Antibody recognition of a helical face on a Pseudomonas peptidase

A tyrosine stood out on the helical face of the target, a peptidase from Pseudomonas, with charged residues on one side of its ring and leucines and valines on the other. The binder was an antibody Fv. All structures and binding effects described here were computed, and would need confirming by experiment.

Target sequence: MALNKSTQELKKHLKGTATNLETTADEILKLASQMKEVDVTAVLQMVNRLYSDADQLKAYADEVRAKRIVRAKLP

Starting design: VH: QVELVQSGAEVKKPGESLKISCKGSGYTSRLNFIGWVRQAPGKGLEWMGEIFFILSRTEYSPSFQGQVTISADKSISTAYLQWSSLKASDTAMYYCARLDVQLSAFVYWGQGTLVTVSS VL: DIALTQPASVSGSPGQSITISCTGTSSDIGLVKYLSWYQQHPGKAPKLMIYEGTKRPSGVSNRFSGSKSGNTASLTISGLQAEDEADYYCSSLLSLFQRSVFGGGTKLTVL

Co-folded model of the target and the binder:
């Protein structure tokens, strides 16, 4: 059975937010690569957290696709 | 568990090409920095360069710029070191190493690939 | 470019303490923040002993300690044992996407 419209929108929003986190992490790495002095440990830990959160949101989107997470239909 | 497995020993002649590999597994972070380190017989460790997989960005030691090519295949988590034309002075042990992002140090090392270049 | 200078060799007797120095070239005041020490036995890959100048990774004996002052870092090995006989390298990770560098190495002999 296909996902209802509300559940499909949830999946898209989870993936979109994950992509935003990944894009932000990529931009932070790019900016840090242009700096003369940067706290390497702090930058790597920061972007690792963003990528990890993005992976978790993608995992939730997979649960939505698999119908383990759903939104109720409105009457 | 993080592991780096390098390709086997090579015996070559001057002028031949060579590409050696370093395959990683067991990573918990997508932040993958792989460095290549040379150790000539009886000599010290020399950092040759590194690759950051996410940005496909390479950095070379000035001593090795233009002498070797560092590359990666992200789909199989493998870094490569290659020469277009080997010299006898390229005879050495070659290690790959992966940066641990929490320690900001090379914690994980491959077993080494011995390259022998002789006429 | 940054160069790291180490003594070529040091020696000590079992039970004693020894110290290996690692000095950066001029203008490299920040080099010691991401300075590491590696131990290498013959025929083996290097092993990380100290990171960030002073910290020990899990599984490294507390006989190994790191310190830093100015442009010099030091590795101290207390209670020297036969298995400590190896080559020791300092190394610096200078900044994100910049070059790493190794010192020339120090051969430790246990007499």
């Amino acid at each position: 059975m296909a996902l209802n419209k509300s559940t499909q929108e949830l999946k898209k929003h989870l993936k979109g937010t994950a992509t935003n986190l990944e894009t932000t992490a990529d931009e932070i790495l790019k900016l840090a690569s242009q700096m003369k002095e940067v706290d390497v440990t702090a930058v790597l830990q920061m972007v690792n957290r963003l990528y990890s959160d993005a992976d978790q949101l993608k995992a939730y989107a997979d649960e939505v696709r698999a119908k383990r997470i759903v939104r109720a239909k409105l009457p | 568990q993080v592991e780096l497995v390098q390709s086997g020993a090579e015996v070559k002649k001057p002028g031949e090409s060579l590409k050696i590999s370093c395959k990683g597994s067991g990573y918990t972070s997508r932040l993958n920095f792989i460095g290549w380190v040379r150790q000539a017989p009886g000599k010290g460790l020399e950092w040759m360069g590194e690759i950051f997989f996410i940005l496909s960005r390479t950095e070379y030691s000035p001593s090795f710029q233009g002498q070797v090519t560092i590359s990666a295949d992200k789909s199989i988590s493998t870094a490569y070191l290659q020469w277009s034309s080997l010299k006898a002075s390229d005879t050495a042990m070659y290690y790959c190493a992966r940066l641990d992002v929490q320690l900001s140090a090379f914690v994980y090392w491959g077993q080494g690939t011995l390259v022998t270049v002789s006429s | 470019d940054i160069a790291l200078t180490q003594p070529a060799s040091v020696s000590g007797s079992p039970g004693q303490s020894i110290t290996i120095s690692c000095t950066g070239t001029s203008s490299d005041i920040g080099l010691v923040k991401y300075l590491s020490w590696y131990q290498q036995h013959p025929g083996k890959a290097p092993k990380l002993m100290i990171y960030e100048g002073t910290k020990r990774p899990s599984g490294v004996s507390n006989r190994f300690s790191g310190s830093k002052s100015g442009n010099t870092a030091s590795l101290t090995i207390s209670g020297l044992q036969a298995e400590d006989e190896a080559d020791y390298y300092c190394s610096s990770l200078l900044s994100l996407f910049q070059r790493s560098v190794f010192g020339g190495g120090t051969k430790l002999t246990v007499l």

Numbering ran sequentially along each chain, not by an antibody scheme. Binder residues carry the label heavy or light, and all others are the target's. At the start, heavy Arg30, heavy Leu31 and heavy Ile54 surrounded that tyrosine, Tyr51. Several nonpolar side chains converged on Leu44, while light Tyr34 lay along Asp39, Val40 and Thr41. Each design was built on, and compared with, the best so far, called the baseline.

The predicted outcome of heavy L31Y for engagement of the target was a loss. Heavy Leu31 had nestled among Leu44, Val47, Asn48 and Tyr51. The tyrosine variant could not be placed reliably, so crowding by its larger, more rigid side chain was only a plausible explanation. The leucine stayed.

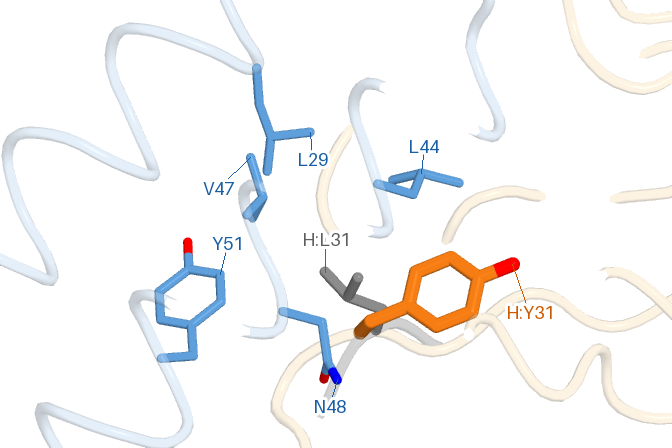
Heavy L31Y is shown with the old side chain in gray, the new one in orange, and target Leu29, Leu44, Val47, Asn48 and Tyr51 in blue. Dashes in these pictures mark polar contacts in a single prediction; the text goes by what most predictions agree on, which may be fewer bonds.

Modelling indicated that light L96G greatly strengthened the interface. The leucine had rested against Val40 and Leu44, whereas glycine only grazed Val40, and the binder shifted. Heavy Arg57 gained a hydrogen bond to the Ser33 backbone, heavy Gln102 met Asn48, and heavy Ser104 moved its hydrogen bond from Thr41 to Gln45, while light Tyr34 let go of Val40. Less bulk or a freer backbone may have let the loops settle better. This design became the baseline.

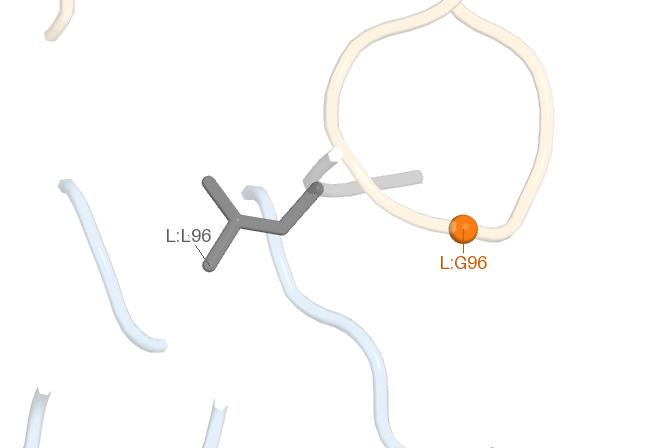
Light L96G is shown with the old binder laid onto the new pose and no target residue close enough to draw.

If light Y34G were made, binding would probably be severely compromised. In the baseline, light Tyr34 hydrogen-bonded to Asp39 and lay against both Asp39 and Thr41. The variant gave no dependable arrangement, but glycine offered neither a ring nor a hydroxyl, which presumably accounted for the loss. The mutation was dropped.

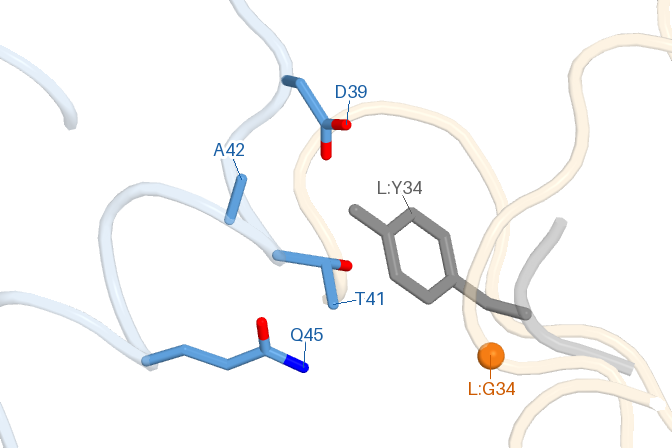
Light Y34G is shown laid onto the earlier design's pose, beside target Asp39, Thr41, Ala42 and Gln45.

The computed binding call for light Y34F was a large loss. The ring still touched Thr41, but the contacts with Asp39 vanished. Heavy Phe52 left Leu29 and heavy Arg57 lost its bond to Ser33, and new heavy-chain contacts at Leu44 and Gln45 did not compensate. Because only the hydroxyl had been removed, its bond to the Asp39 carboxylate appeared to be an important anchor. Tyrosine was retained.

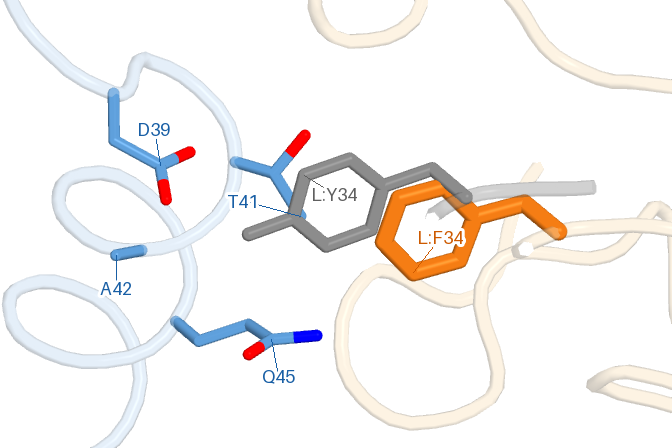
Light Y34F is shown with target Asp39, Thr41, Ala42 and Gln45.

For heavy R30S/light F97Y, the predicted binding verdict was strongly unfavorable. Heavy Arg30 had formed salt bridges with Glu22 and Asp55 and leaned on Tyr51, despite the like charge of nearby Lys58. Light Phe97 had covered Ala32, Ser33 and Val40. No trustworthy pose emerged, and either the missing charge or the added hydroxyl could have been responsible. Neither mutation was kept.

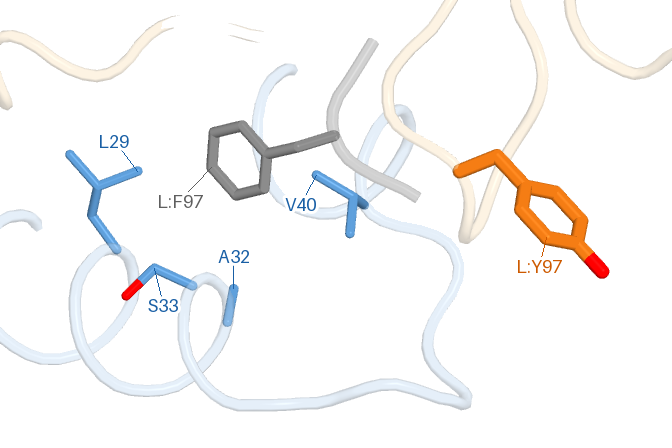
Light F97Y is shown laid onto the earlier design's pose, near target Leu29, Ala32, Ser33 and Val40.

The modelled outcome of heavy F33Y/light F97I was a large loss of engagement. Heavy Tyr33 met Leu44 as phenylalanine had, but light Ile97 found no lasting contact in place of those with Ala32, Ser33 and Val40. Light Gln98 also slipped off Leu44. This suggested that isoleucine lacked the ring's reach, although the two mutations were not separated. The baseline stood.

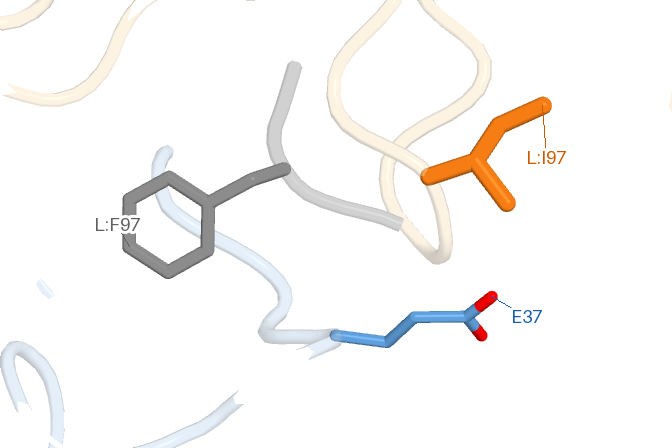
Light F97I is shown near target Glu37, with the old binder laid onto the new pose.

According to the model, heavy S29Y weakened the interface. Heavy Ser29 had hydrogen-bonded to Asn48, whereas tyrosine made no consistent contact with the target. Both residues carry a hydroxyl, but tyrosine probably held it too far from the backbone to meet the same amide. Serine remained.

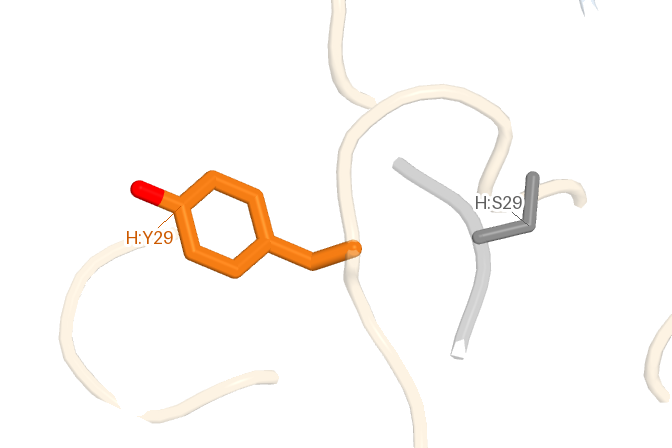
Heavy S29Y is shown with the old binder laid onto the new pose and no target residue near enough to draw.

With heavy L31V/heavy S104I, binding would be expected to suffer greatly. Heavy Leu31 had touched Val47, Asn48 and Tyr51, and heavy Ser104 had hydrogen-bonded to Gln45. Valine shortened the first side chain, and isoleucine replaced the second with nonpolar bulk. The resulting pose was too uncertain to show which mattered more, and both were set aside.

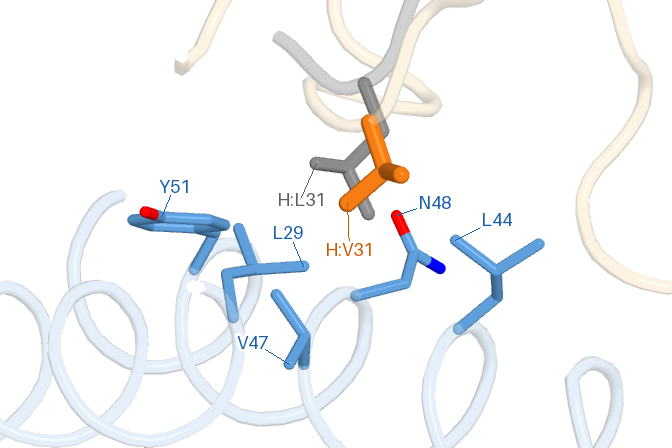
Heavy L31V is shown with target Leu29, Leu44, Val47, Asn48 and Tyr51.

The predicted call for heavy T28V/light Y34I was a large loss of binding. Heavy Thr28 had had no regular partner on the target, while light Tyr34 had held Asp39 and Thr41. The variant could not be positioned with confidence. Loss of the tyrosine was the likelier cause, given the single mutations there, though a share for heavy Val28 could not be excluded. The baseline was unchanged.

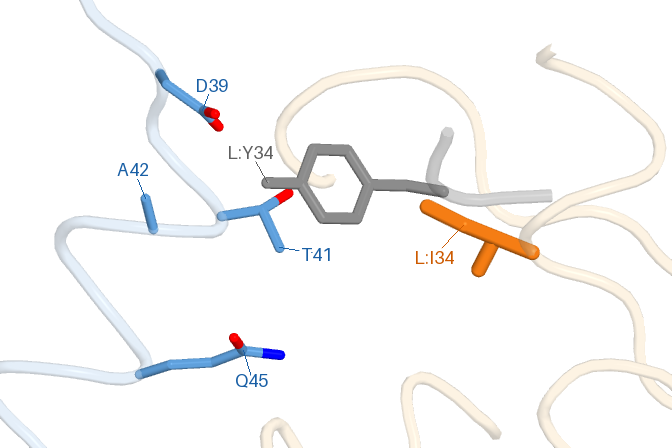
Light Y34I is shown with target Asp39, Thr41, Ala42 and Gln45.

For heavy Q102E, the computed binding verdict was about neutral. Glutamine had made backbone-mediated hydrogen bonds with Gln45 and rested on Asn48. Glutamate merely brushed Gln45, but neighboring heavy Val101 moved against that residue, perhaps offsetting the loss. With no clear advantage to the acid, glutamine was kept.

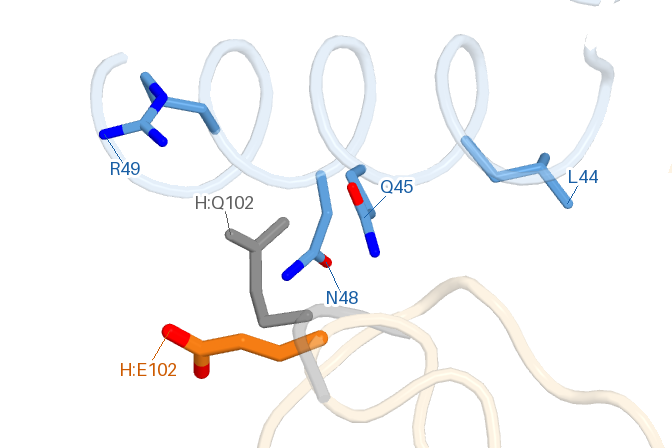
Heavy Q102E is shown with target Leu44, Gln45, Asn48 and Arg49.

The expected outcome of heavy S104M was poorer engagement. Methionine traded the serine's hydrogen bond to Gln45 for packing against Thr41 and Gln45. Heavy Val101 gained contacts with Gln45, but light Lys33 lost its salt bridge to Asp39 and heavy Arg57 its bond to Ser33. A small polar residue seemed to suit this polar spot better, and serine stayed.

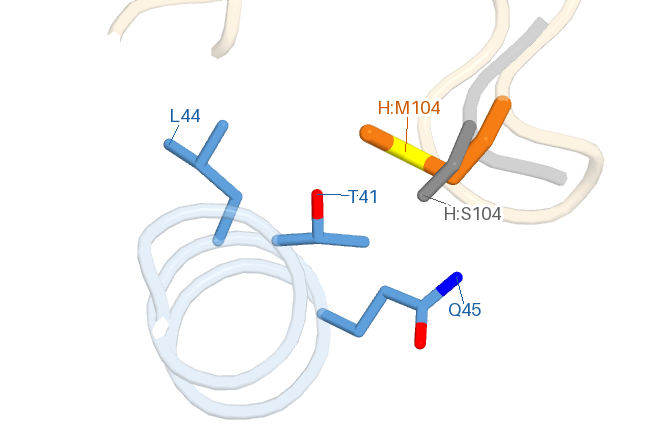
Heavy S104M is shown with target Thr41, Leu44 and Gln45.

The model indicated that light V32M/light Q98I strengthened the interface. Light Gln98 had hydrogen-bonded to Thr41 and touched Leu44. Isoleucine packed against both, plausibly matching the threonine methyl group and the leucine side chain. Light residue 32 made no persistent contact before or after, though an indirect contribution remained possible. Heavy Val101 also engaged Gln45, and light Ile29 reached Asp39. Both mutations entered the baseline.

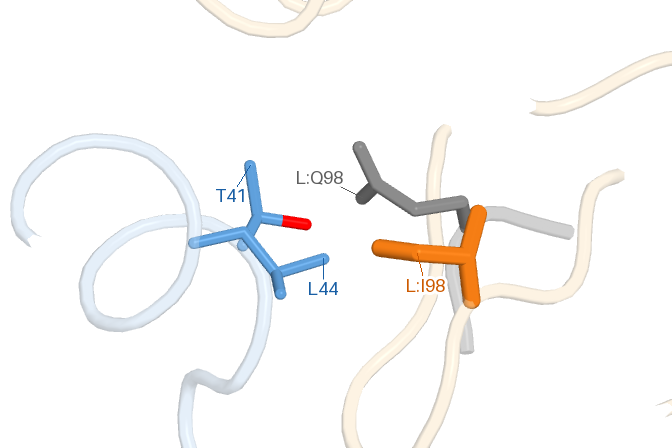
Light Q98I is shown with target Thr41 and Leu44.

If heavy F52I/heavy R57S were made, binding would be expected to weaken. Heavy Phe52 had lain against Leu29, and heavy Arg57 had hydrogen-bonded to the Ser33 backbone. Neither replacement kept hold of the target, probably because both were shorter, and light Ile98 lost touch with Thr41. The cost could not be divided between the mutations, and neither was adopted.

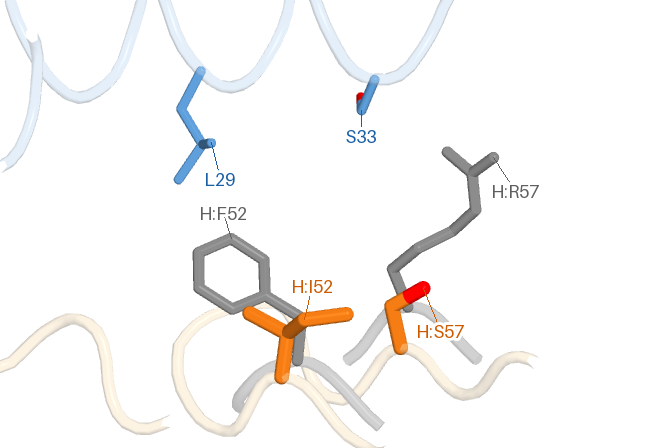
Heavy F52I/heavy R57S is shown with target Leu29 and Ser33.

The modelled binding call for light F97W was a gain. In the baseline of this stage, light Phe97 touched only Ser33, whereas tryptophan spanned Ala32, Ser33, Val40 and Leu44. The broader indole ring apparently covered this largely nonpolar patch more fully, outweighing a lost contact between heavy Leu55 and target Leu29. The mutation was carried forward.

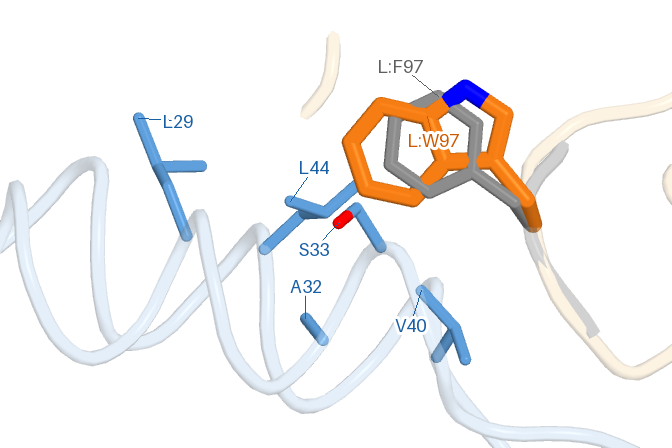
Light F97W is shown with target Leu29, Ala32, Ser33, Val40 and Leu44.

For heavy R30K/light Y34E, the predicted verdict was unfavorable. Lysine kept the salt bridge to Glu22 and the contact with Tyr51, but not the bridge to Asp55 that arginine's wider guanidinium group had made. Light Glu34 hydrogen-bonded to Thr41 but no longer engaged Asp39, whose like charge may have repelled it. Either change could have contributed, and the baseline held.

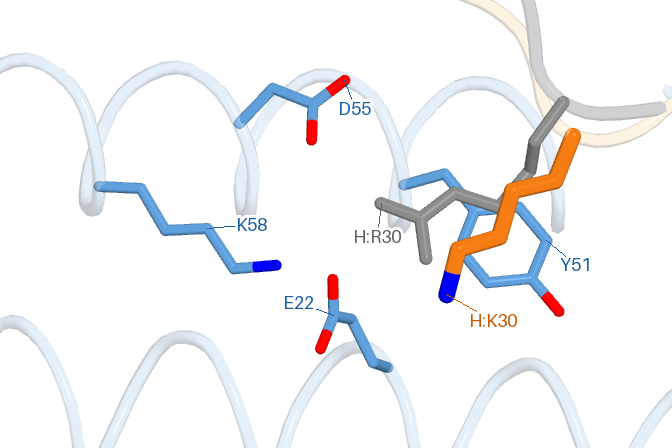
Heavy R30K is shown with target Glu22, Tyr51, Asp55 and Lys58.

The computed outcome of heavy L31P was a loss of engagement. Proline preserved the leucine's contacts with Asn48 and Tyr51 but gave up Leu29 and Val47. Hydrogen bonds from heavy Ser29 to Asn48 and from heavy Val101 to Gln45 also disappeared, although light Glu52 gained one to Gln45. Shorter reach and a constrained backbone were plausible causes, and leucine was retained.

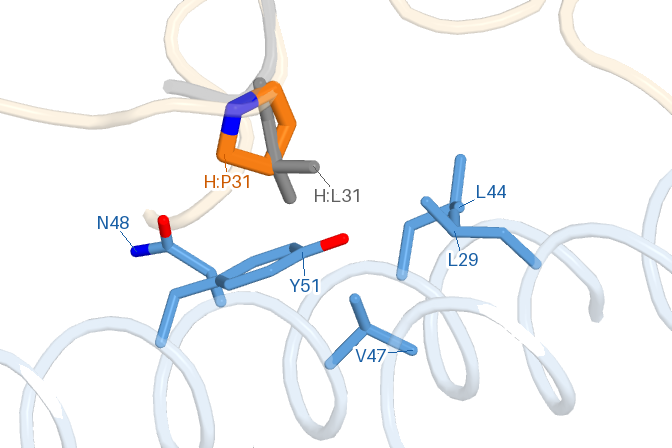
Heavy L31P is shown with target Leu29, Leu44, Val47, Asn48 and Tyr51.

In the model, light L93D weakened the interface. Leucine and aspartate both only skimmed Thr41, so direct contacts did not explain the result. Among scattered changes elsewhere, heavy Leu31 left target Leu29 and light Ile29 left Asp39, hinting at an indirect effect of the new charge. The mutation was not kept.

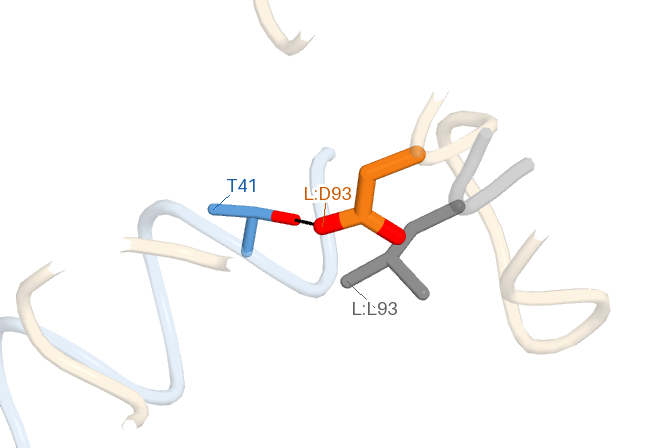
Light L93D is shown with target Thr41.

If light S95G were made, binding would be expected to decline. Serine had rested against Glu37 in the target's loop, and glycine made no stable contact. Heavy Phe52 gained Leu44, but heavy-chain contacts with Leu29, Ser33 and Gln45 were lost. A second glycine beside light Gly96 may also have left the binder's loop too flexible. Serine stayed.

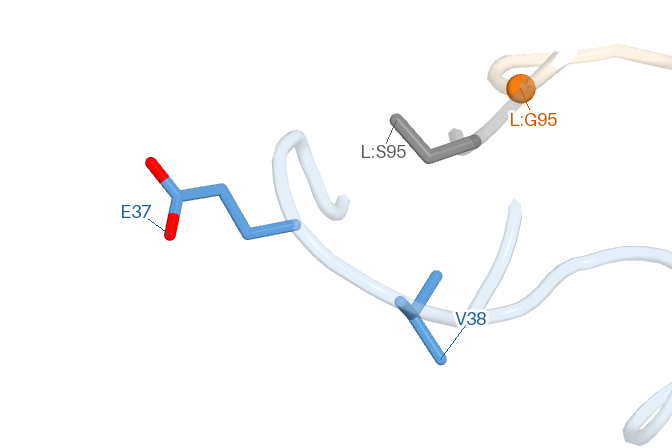
Light S95G is shown with target Glu37 and Val38.

The best design overall carried light V32M/L96G/F97W/Q98I and an unchanged heavy chain. It was predicted to bind far better than the starting design, with moderate confidence in the modelled interface.

Final design: VH: QVELVQSGAEVKKPGESLKISCKGSGYTSRLNFIGWVRQAPGKGLEWMGEIFFILSRTEYSPSFQGQVTISADKSISTAYLQWSSLKASDTAMYYCARLDVQLSAFVYWGQGTLVTVSS VL: DIALTQPASVSGSPGQSITISCTGTSSDIGLMKYLSWYQQHPGKAPKLMIYEGTKRPSGVSNRFSGSKSGNTASLTISGLQAEDEADYYCSSLLSGWIRSVFGGGTKLTVL

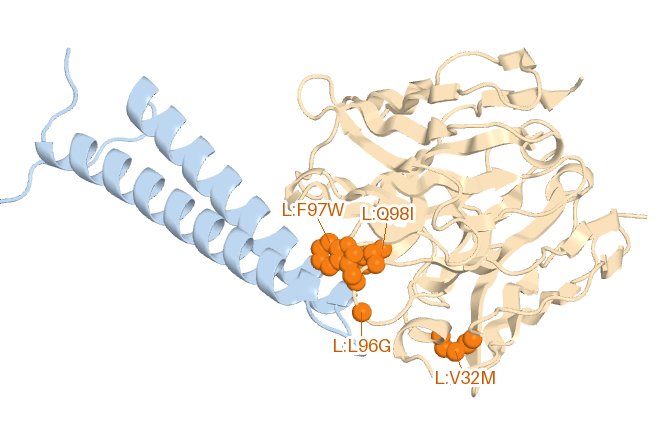
The whole final complex is shown with the target in pale blue, the binder in pale orange, and side chains that differ from the start as orange spheres.

Taken together, the predictions favored a nonpolar center with precise polar contacts around it. Light Trp97, light Ile98, heavy Phe33 and heavy Val101 gathered on Leu44, while heavy Leu31 fitted between Leu29, Val47 and Tyr51, and heavy Phe52 lay on Leu29. At one edge, Asp39 called for the hydroxyl of light Tyr34. At the other, heavy Arg30 bridged Glu22 and Asp55, although it was never varied alone. Serine was preferred at heavy 29, heavy 104 and light 95, facing Asn48, Gln45 and Glu37 respectively. Glycine was favored at light 96, where in the final design it made a backbone-to-backbone hydrogen bond with Val38.

The predictions argued against replacing light Tyr34, even with phenylalanine, and against tyrosine or proline at heavy 31. They also disfavored bulky side chains at light 96, heavy 29 and heavy 104, aspartate at light 93, glycine at light 95, and shortening heavy Phe52 and heavy Arg57 together.